Side-chain changes in a minibinder against a Bradyrhizobium WHG domain-containing protein

The surface that the binder covers is a largely helical face of a WHG domain-containing protein from an unclassified Bradyrhizobium. Leucine, isoleucine and methionine side chains form a nonpolar strip, bordered by charged residues and a connecting loop.

Target sequence: MSEPKLSVRDLLYEPTRWDQLIAADLSAEIESLLSERIDTIPEMRRFLAIKGYRELHQSLKAAADGKSGEEALRAVAFAMRAYARDRPGLSAATFRNPTVDSPEWHHEGESLGRFVLGVFAGVGLTGDAAIHALRILRALVRGFVLHEMAASFIEPLDYDESYSMAVEVYIRGLTALHTAKK

Starting binder, 66 residues: MSKKAKKLLKRFAIDAYKKLKKQLKKSKSNKEEIRRKIQIVEQAYKDIEYKDDPSDILFILNKLDV

Co-folded model of the target and the binder:
């Protein structure tokens, strides 16, 4: 029987509902960690990040398949939200930078990055502009999903509609800024 | 939680503890923060035996950035 004692959580901070969803998703990977003989937290981070990059990459490729330009970018944005909702722990694992001694971790992150930068190139964004666009997109997705999953949006409006509007604002903004700059 | 999960979490906690002790010996400026992290790991290790769900322990150990 578990006794009511101060938990490690009480010593660190009060977790949000989003933190709880991440923790639950990560704990679902325990059998995989055991099977891979993972012994340390850095090894776990490496394994989970690699898995997250691969799964996210596959999801984005499938979503963008047969699409180009703004249609591909829209599909990618929706797939990013879907993955973050489905696998919040693995999604969170992809936000850590690879260690210098993990070539596989670096490779998977670079491979996903190249794919998404290719999608931005399809709407005319390259170089620094594409990197800024990717930063904005990741922040948009993560911020929206964080609020959505934490139930911190008070008004009873459809989250899917709000996200759709956010993606359209983002794409229109990129197009307008790119066109005006030319 | 299962016996296997307890074993895994104990391995994670032991590794984090060893690394934090090493950091403490080398640190010139943030010793109090490192000591606080060691206390958190020690408590997490104790908690493994009575927790039904590994989620809290795994999250905390991952969050410590060891």

The structures and every shift in binding described here come from computation, and none has been checked by experiment.

At the start, binder helix 1 lays L8 against target I30, L33 and L34, and F12 against target I38 through I41 and M44, while its R11 pairs with target D39. Binder helix 3 adds L58, F59 and N62. Each trial is compared with the template, the best design up to that point.

Trial 1. Carrying A5E/A44V/F59Y, the binder is predicted to attach less firmly. Binder E5 rests on target I30 as the alanine does, and V44 gives up a marginal contact with target V8. Binder Y59 keeps the ring against target D19 and A23, reaches I22 and adds a hydrogen bond to D19. These contacts do not explain the decline, and the starting design stays the template.

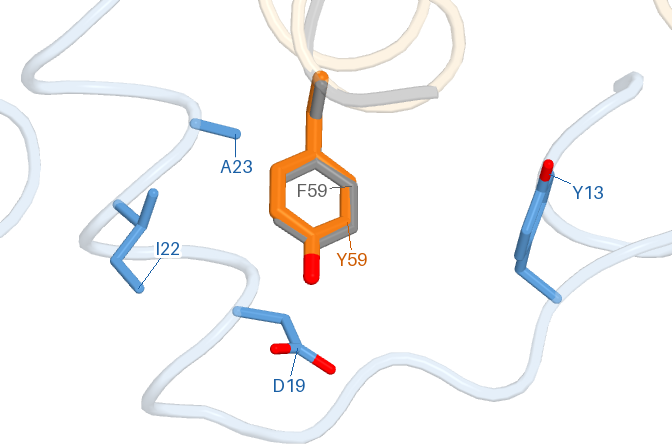
Binder F59Y, with the old side chain in gray, the new one in orange, and target Y13, D19, I22 and A23 in blue. Dashes in these pictures mark polar contacts in a single prediction; only those that persist from model to model count as bonds in the text.

Trial 2. Under L8K/R11D/Y50H, the computed affinity moves sharply downward. The variant cannot be placed reliably, so any reason is inferred from the template. L8K would push a charge against nonpolar target I30, L33 and L34, and R11D would turn the salt bridge with target D39 into a repulsion. Binder Y50 has no lasting contact to lose.

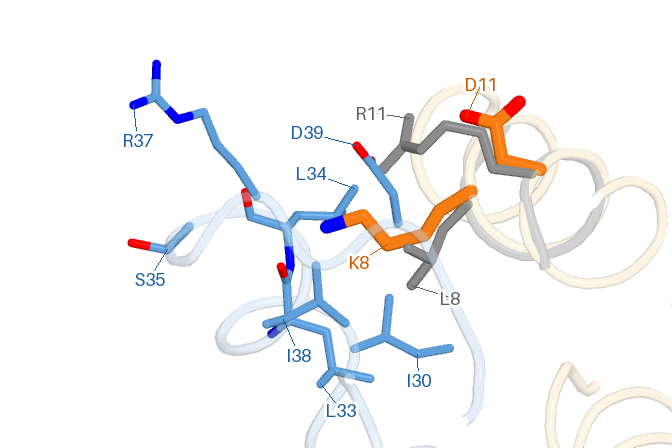
Binder L8K and R11D, overlaid on the template's pose, with target I30, L33, L34, I38 and D39.

Trial 3. The A5E/D15T/V41A change helps predicted binding. Where binder A5 meets only target I30, the longer glutamate also lies along L26 and hydrogen-bonds to the backbone of S27. Binder position 15 trades packing against target T40 for a hydrogen bond to the backbone of D39, and removing an acid near that aspartate may help too. Binder position 41 stays off the interface. No change can be credited alone, and all three enter the template.

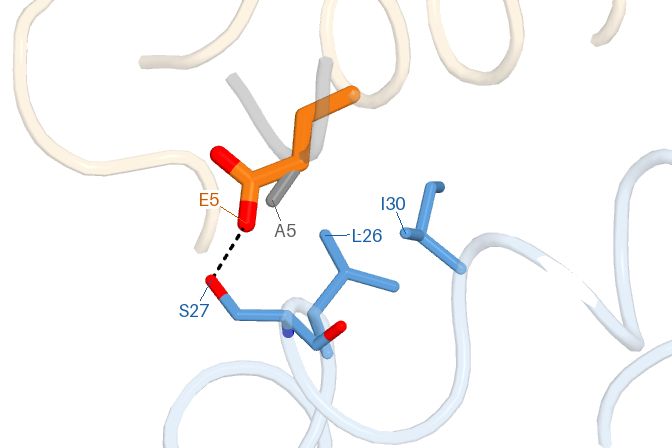
Binder A5E beside target L26, S27 and I30.

Trial 4. Carrying K4R/E5P, the binder is expected to hold far less firmly. Binder R4 preserves the lysine's salt bridge with target E31 and its contact with I30 and L34. Binder P5, however, only grazes target L26, S27 and I30, and the hydrogen bond is gone. Proline can also disturb a helix, making it the likelier cause.

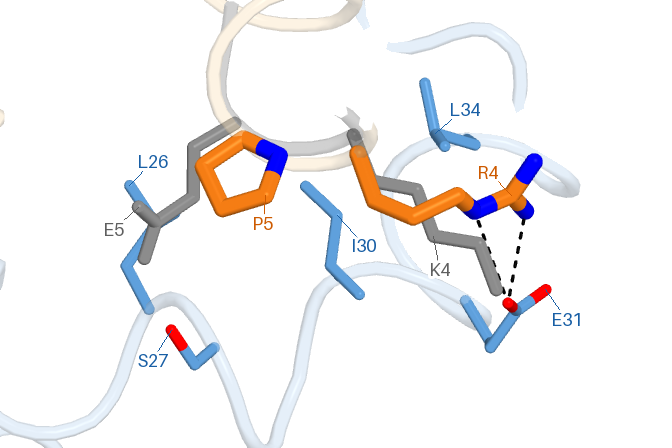
Binder K4R and E5P with target L26, S27, I30, E31 and L34.

Trial 5. Under F59Y alone, the modelled affinity falls steeply. In this template, binder F59 lies against target R17 and D19. An added hydroxyl would seem acceptable among such polar neighbours, yet the variant has no dependable placement, and the old contacts do not say why.

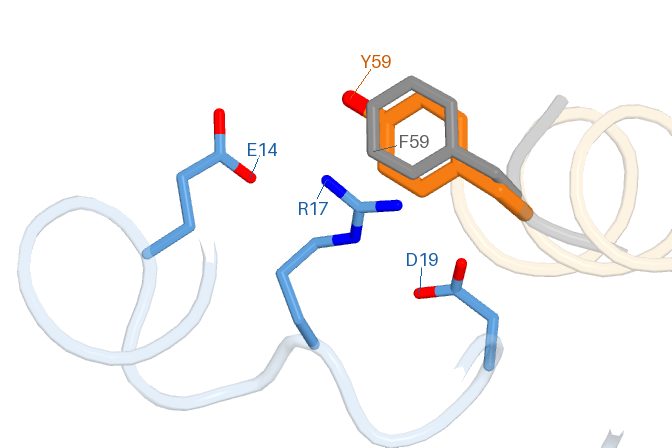
Binder F59Y, superposed on the template's pose, near target E14, R17 and D19.

Trial 6. The R11I/L61K change badly hurts predicted binding, and the binder's position becomes uncertain. Isoleucine can supply neither binder R11's salt bridge with target D39 nor a side-chain hydrogen bond to the backbone of target I38. L61K also puts a charge where the leucine brushes target I41. Losing the arginine probably matters more, though the changes are not separated.

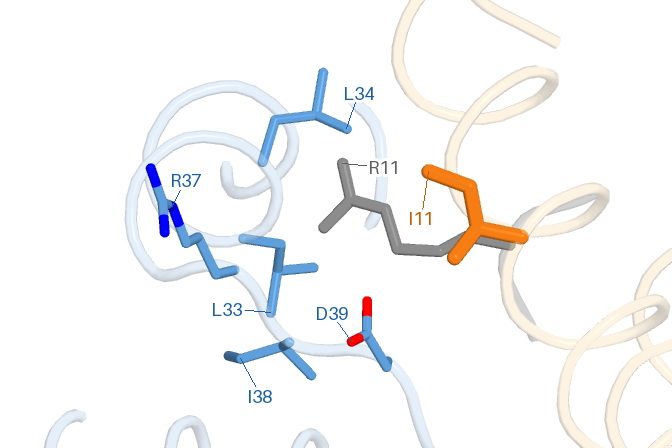
Binder R11I, laid onto the template's pose, with target L34, R37, I38 and D39.

Trial 7. Carrying K4H/D53M/F59W, the binder is predicted to attach much more weakly. Binder H4 retains target L34 but loses I30 and the salt bridge with E31. The bulkier binder W59 sits against target P15 in place of R17 and D19, while binder position 53 makes no stable contact either way. Either the lost charge pair or the displaced ring could be responsible.

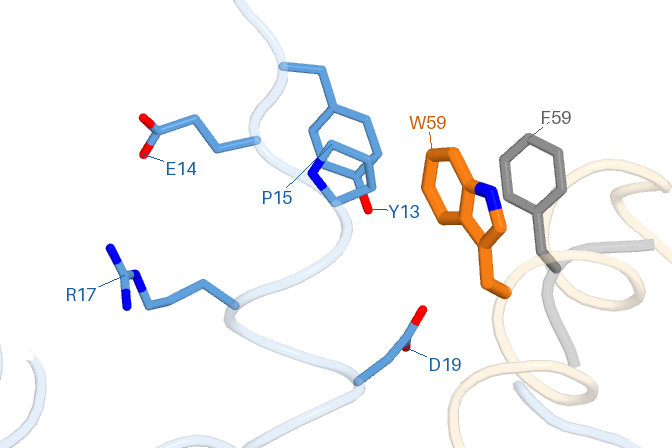
Binder F59W among target Y13, E14, P15, R17 and D19.

Trial 8. Under S29E, the computed affinity drops a long way, and no trustworthy arrangement of the complex emerges. Binder S29 is a loop residue with no persistent contact with the target, so the interface offers no explanation.

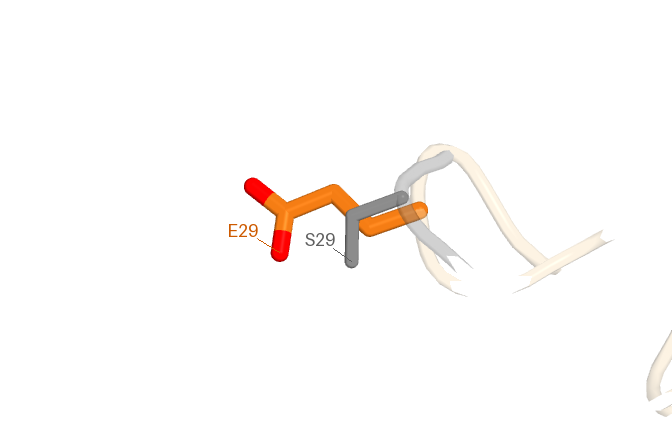
Binder S29E, overlaid on the template's pose, with no target residue near enough to draw.

Trial 9. The T15N change is roughly neutral for predicted binding. The binder shifts on the target, but its N15 hydrogen-bonds to the backbone of target D39 just as the threonine does. Either small polar side chain appears to serve, and the template keeps T15.

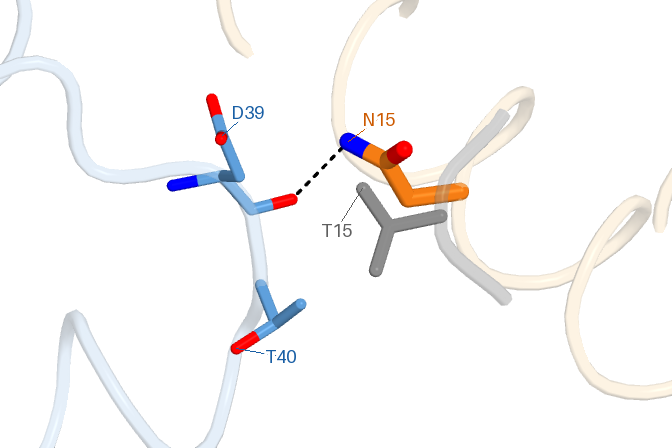
Binder T15N next to target D39 and T40.

Trial 10. Carrying R11H/L58F/V66D, the binder is expected to attach with about equal firmness. Binder H11 hydrogen-bonds to target D39, without the arginine's salt bridge or its bond to target I38. Binder F58 keeps target A23 and M44 and adds I41, while binder D66 loses a faint contact with target P42. The binder also resettles, bringing its L61 onto target I41. Extra packing may offset weaker polar contacts, and the template is unchanged.

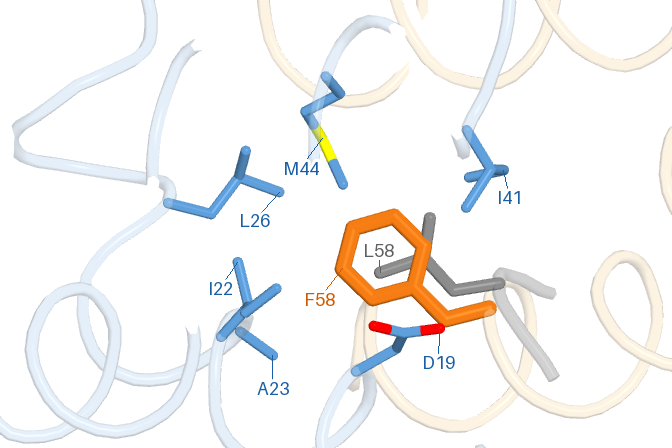
Binder L58F with target A23, L26, I41 and M44.

Trial 11. Under K4A/D53N/P54G, the modelled affinity moves downward. Binder A4 cannot pair with target E31 and scarcely reaches I30 and L34, and binder G54 loses the proline's contact with target L26. Binder position 53 remains free. The binder shifts and its R11 picks up target L34, apparently too little to make up for the trimmed side chains.

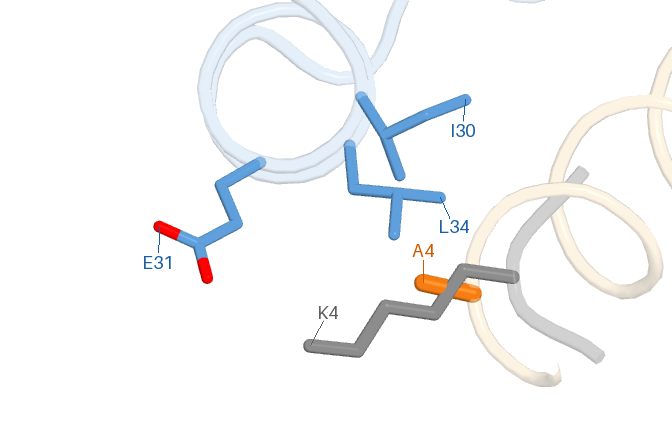
Binder K4A facing target I30, E31 and L34.

Trial 12. The L8M/L58M change greatly hurts predicted binding, leaving no reliable model of the complex. In the template, binder L8 fits against target I30, L33 and L34, and binder L58 against target A23 and M44. Methionine is nonpolar too, but unbranched and more flexible, which suggests that shape matters at one or both sites.

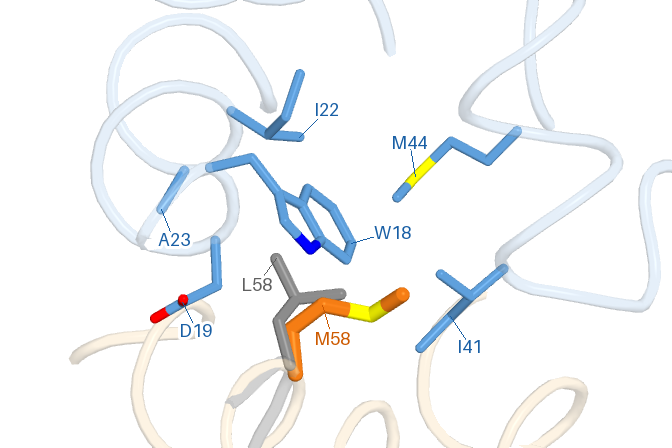
Binder L58M, superposed on the template's pose, with target I22, A23, I41 and M44.

Trial 13. Carrying T15L, the binder is predicted to hold far less firmly, and where it sits is unclear. Leucine has no polar group to offer the backbone of target D39. Since asparagine is tolerated here, the likely problem is the lost hydrogen bond, or nonpolar bulk against a polar loop.

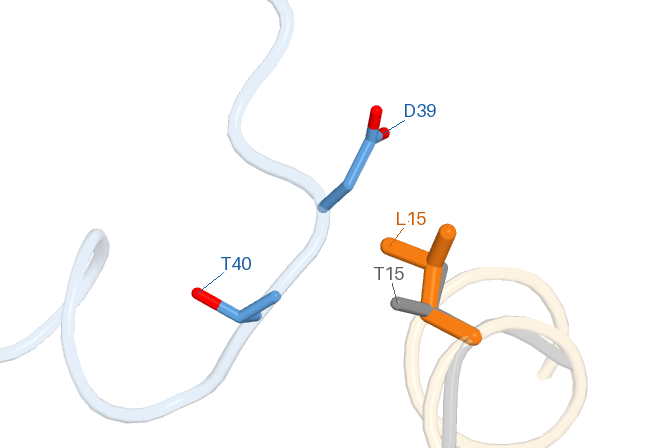
Binder T15L, laid onto the template's pose, beside target D39 and T40.

Trial 14. Under F12Y/S55G, the computed affinity falls sharply, with no convincing placement for the variant. Binder F12 nestles among target I38, D39, T40, I41 and M44, where a hydroxyl might lack room or a partner. S55G removes the side chain that meets target Q20 and may loosen binder helix 3.

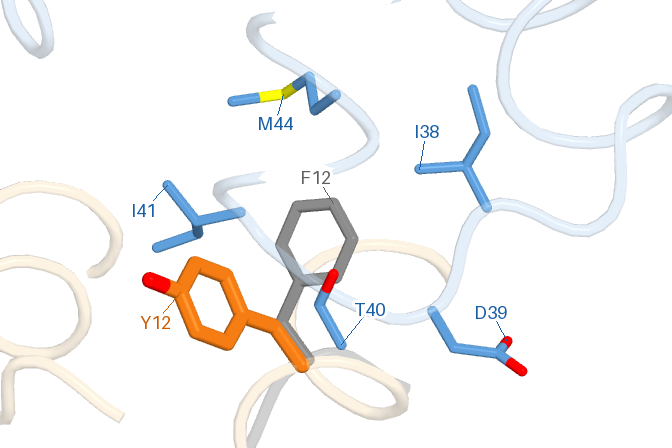
Binder F12Y, overlaid on the template's pose, among target I38, D39, T40, I41 and M44.

Trial 15. The K7R/F12Y change severely hurts predicted binding, and again the complex is poorly defined. Binder K7 leans on target L34, a contact that arginine could plausibly keep. F12Y is shared with the previous trial, so suspicion falls on the hydroxyl, although it is not tested alone.

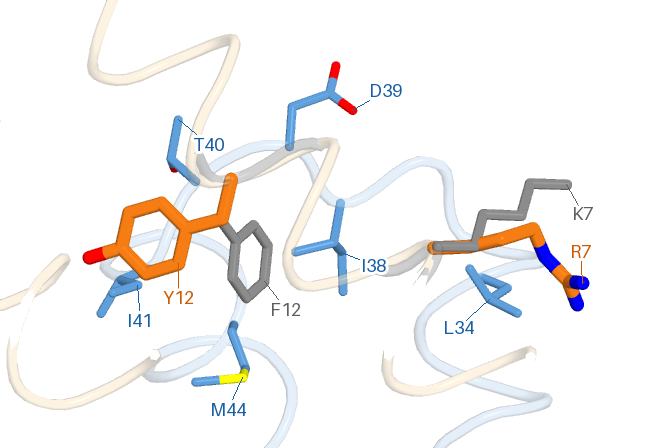
Binder F12Y and K7R, superposed on the template's pose, with target L34, I38, I41 and M44.

Trial 16. Carrying L8N/D53S, the binder is expected to attach much less firmly, and its new contacts cannot be read with confidence. Binder D53 has no regular partner in the template, whereas L8N would set a polar amide against target I30, L33 and L34. As with L8K, lost hydrophobic packing is the natural inference.

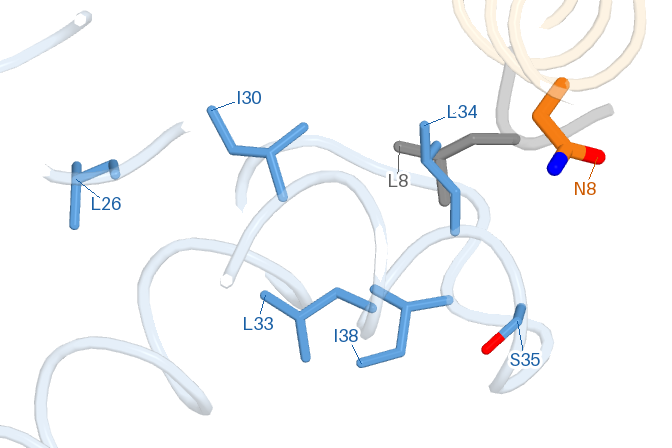
Binder L8N with target L26, I30, L33, L34 and I38.

Trial 17. Under F59Y/D65G, the modelled affinity moves upward. The ring at binder position 59 goes from target R17 and D19 to E14, R17 and Q20, gaining a hydrogen bond to E14, and binder D53 forms a salt bridge with target K5. Binder position 65 makes no sustained contact before or after. Yet F59Y alone fares very badly on this same template in trial 5, so D65G makes the difference, perhaps by freeing the binder's tail. Whether it would help without the tyrosine is untested. Both changes join the template.

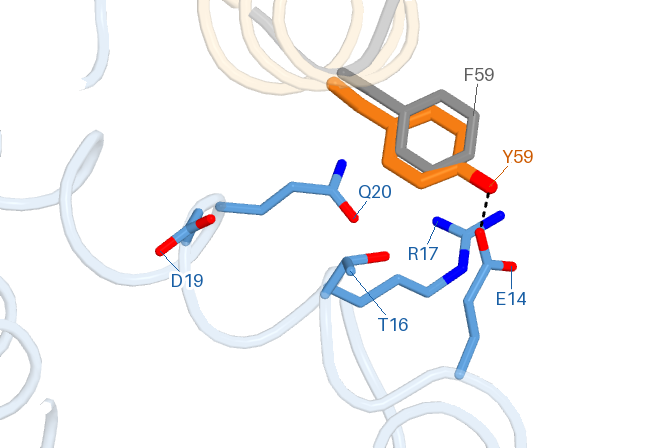
Binder F59Y with target E14, T16, R17, D19 and Q20.

Trial 18. The N62S change helps predicted binding. Serine keeps the asparagine's hydrogen bond to target D19 and its contact with I41, gives up the bond to target R45 and gains T16. Binder Y59 and K63 also settle against target T16, while binder S55 loses a backbone hydrogen bond to target Q20. The smaller side chain probably lets this end of helix 3 sit closer, and it is carried forward.

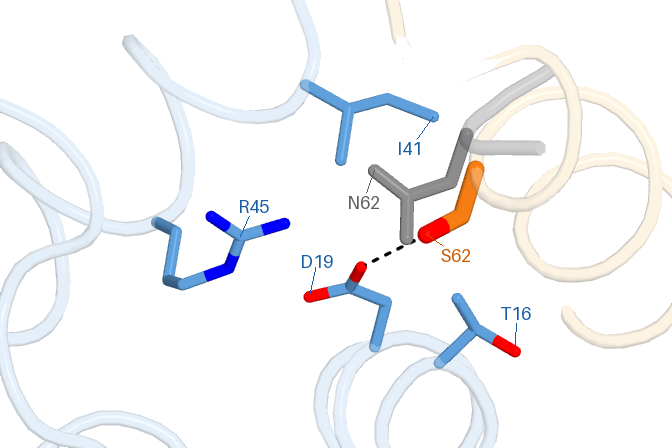
Binder N62S with target T16, D19, I41 and R45.

The best design is that of trial 18, which carries A5E/D15T/V41A/F59Y/N62S/D65G. It is predicted to bind far better than the starting design, and its interface is modelled with confidence.

Final binder: MSKKEKKLLKRFAITAYKKLKKQLKKSKSNKEEIRRKIQIAEQAYKDIEYKDDPSDILYILSKLGV

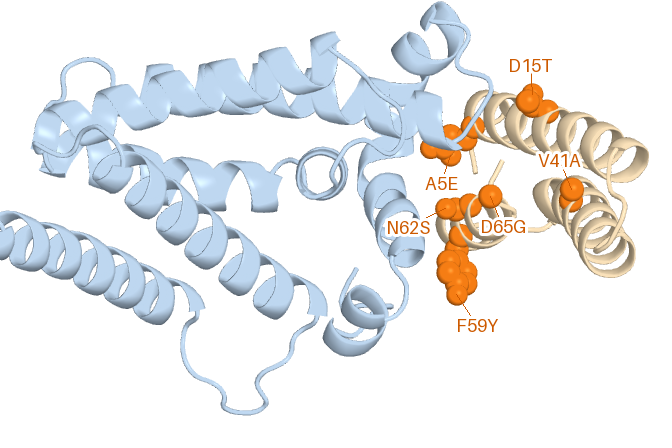
The whole final complex, with the target in pale blue, the binder in pale orange and the side chains that differ from the start as orange spheres.

Against this target, the predictions favor a nonpolar core made of binder L8 on target I30, L33 and L34, binder F12 on the target stretch from I38 to M44, and binder L58 on target A23, I41 and M44. Phenylalanine at binder position 58 is tolerated in one combination.

Around that core, they favor side chains that can both pack and make polar bonds. On helix 1, these are binder K4 toward target E31, binder E5 toward the backbone of target S27, and binder R11 and a threonine or asparagine at position 15 toward target D39. On helix 3, they are a serine at binder position 62 facing target T16 and D19, and binder Y59 reaching target E14, the latter favored only in the company of binder G65.

The predictions argue against leucine at binder position 15 and, for no evident reason, glutamate at 29. Less directly, since the changes come in groups, they also disfavor polar residues at binder position 8, methionine at both 8 and 58, tyrosine at 12, an acidic or aliphatic residue at 11, proline at 5, tryptophan at 59 and loss of the positive charge at 4.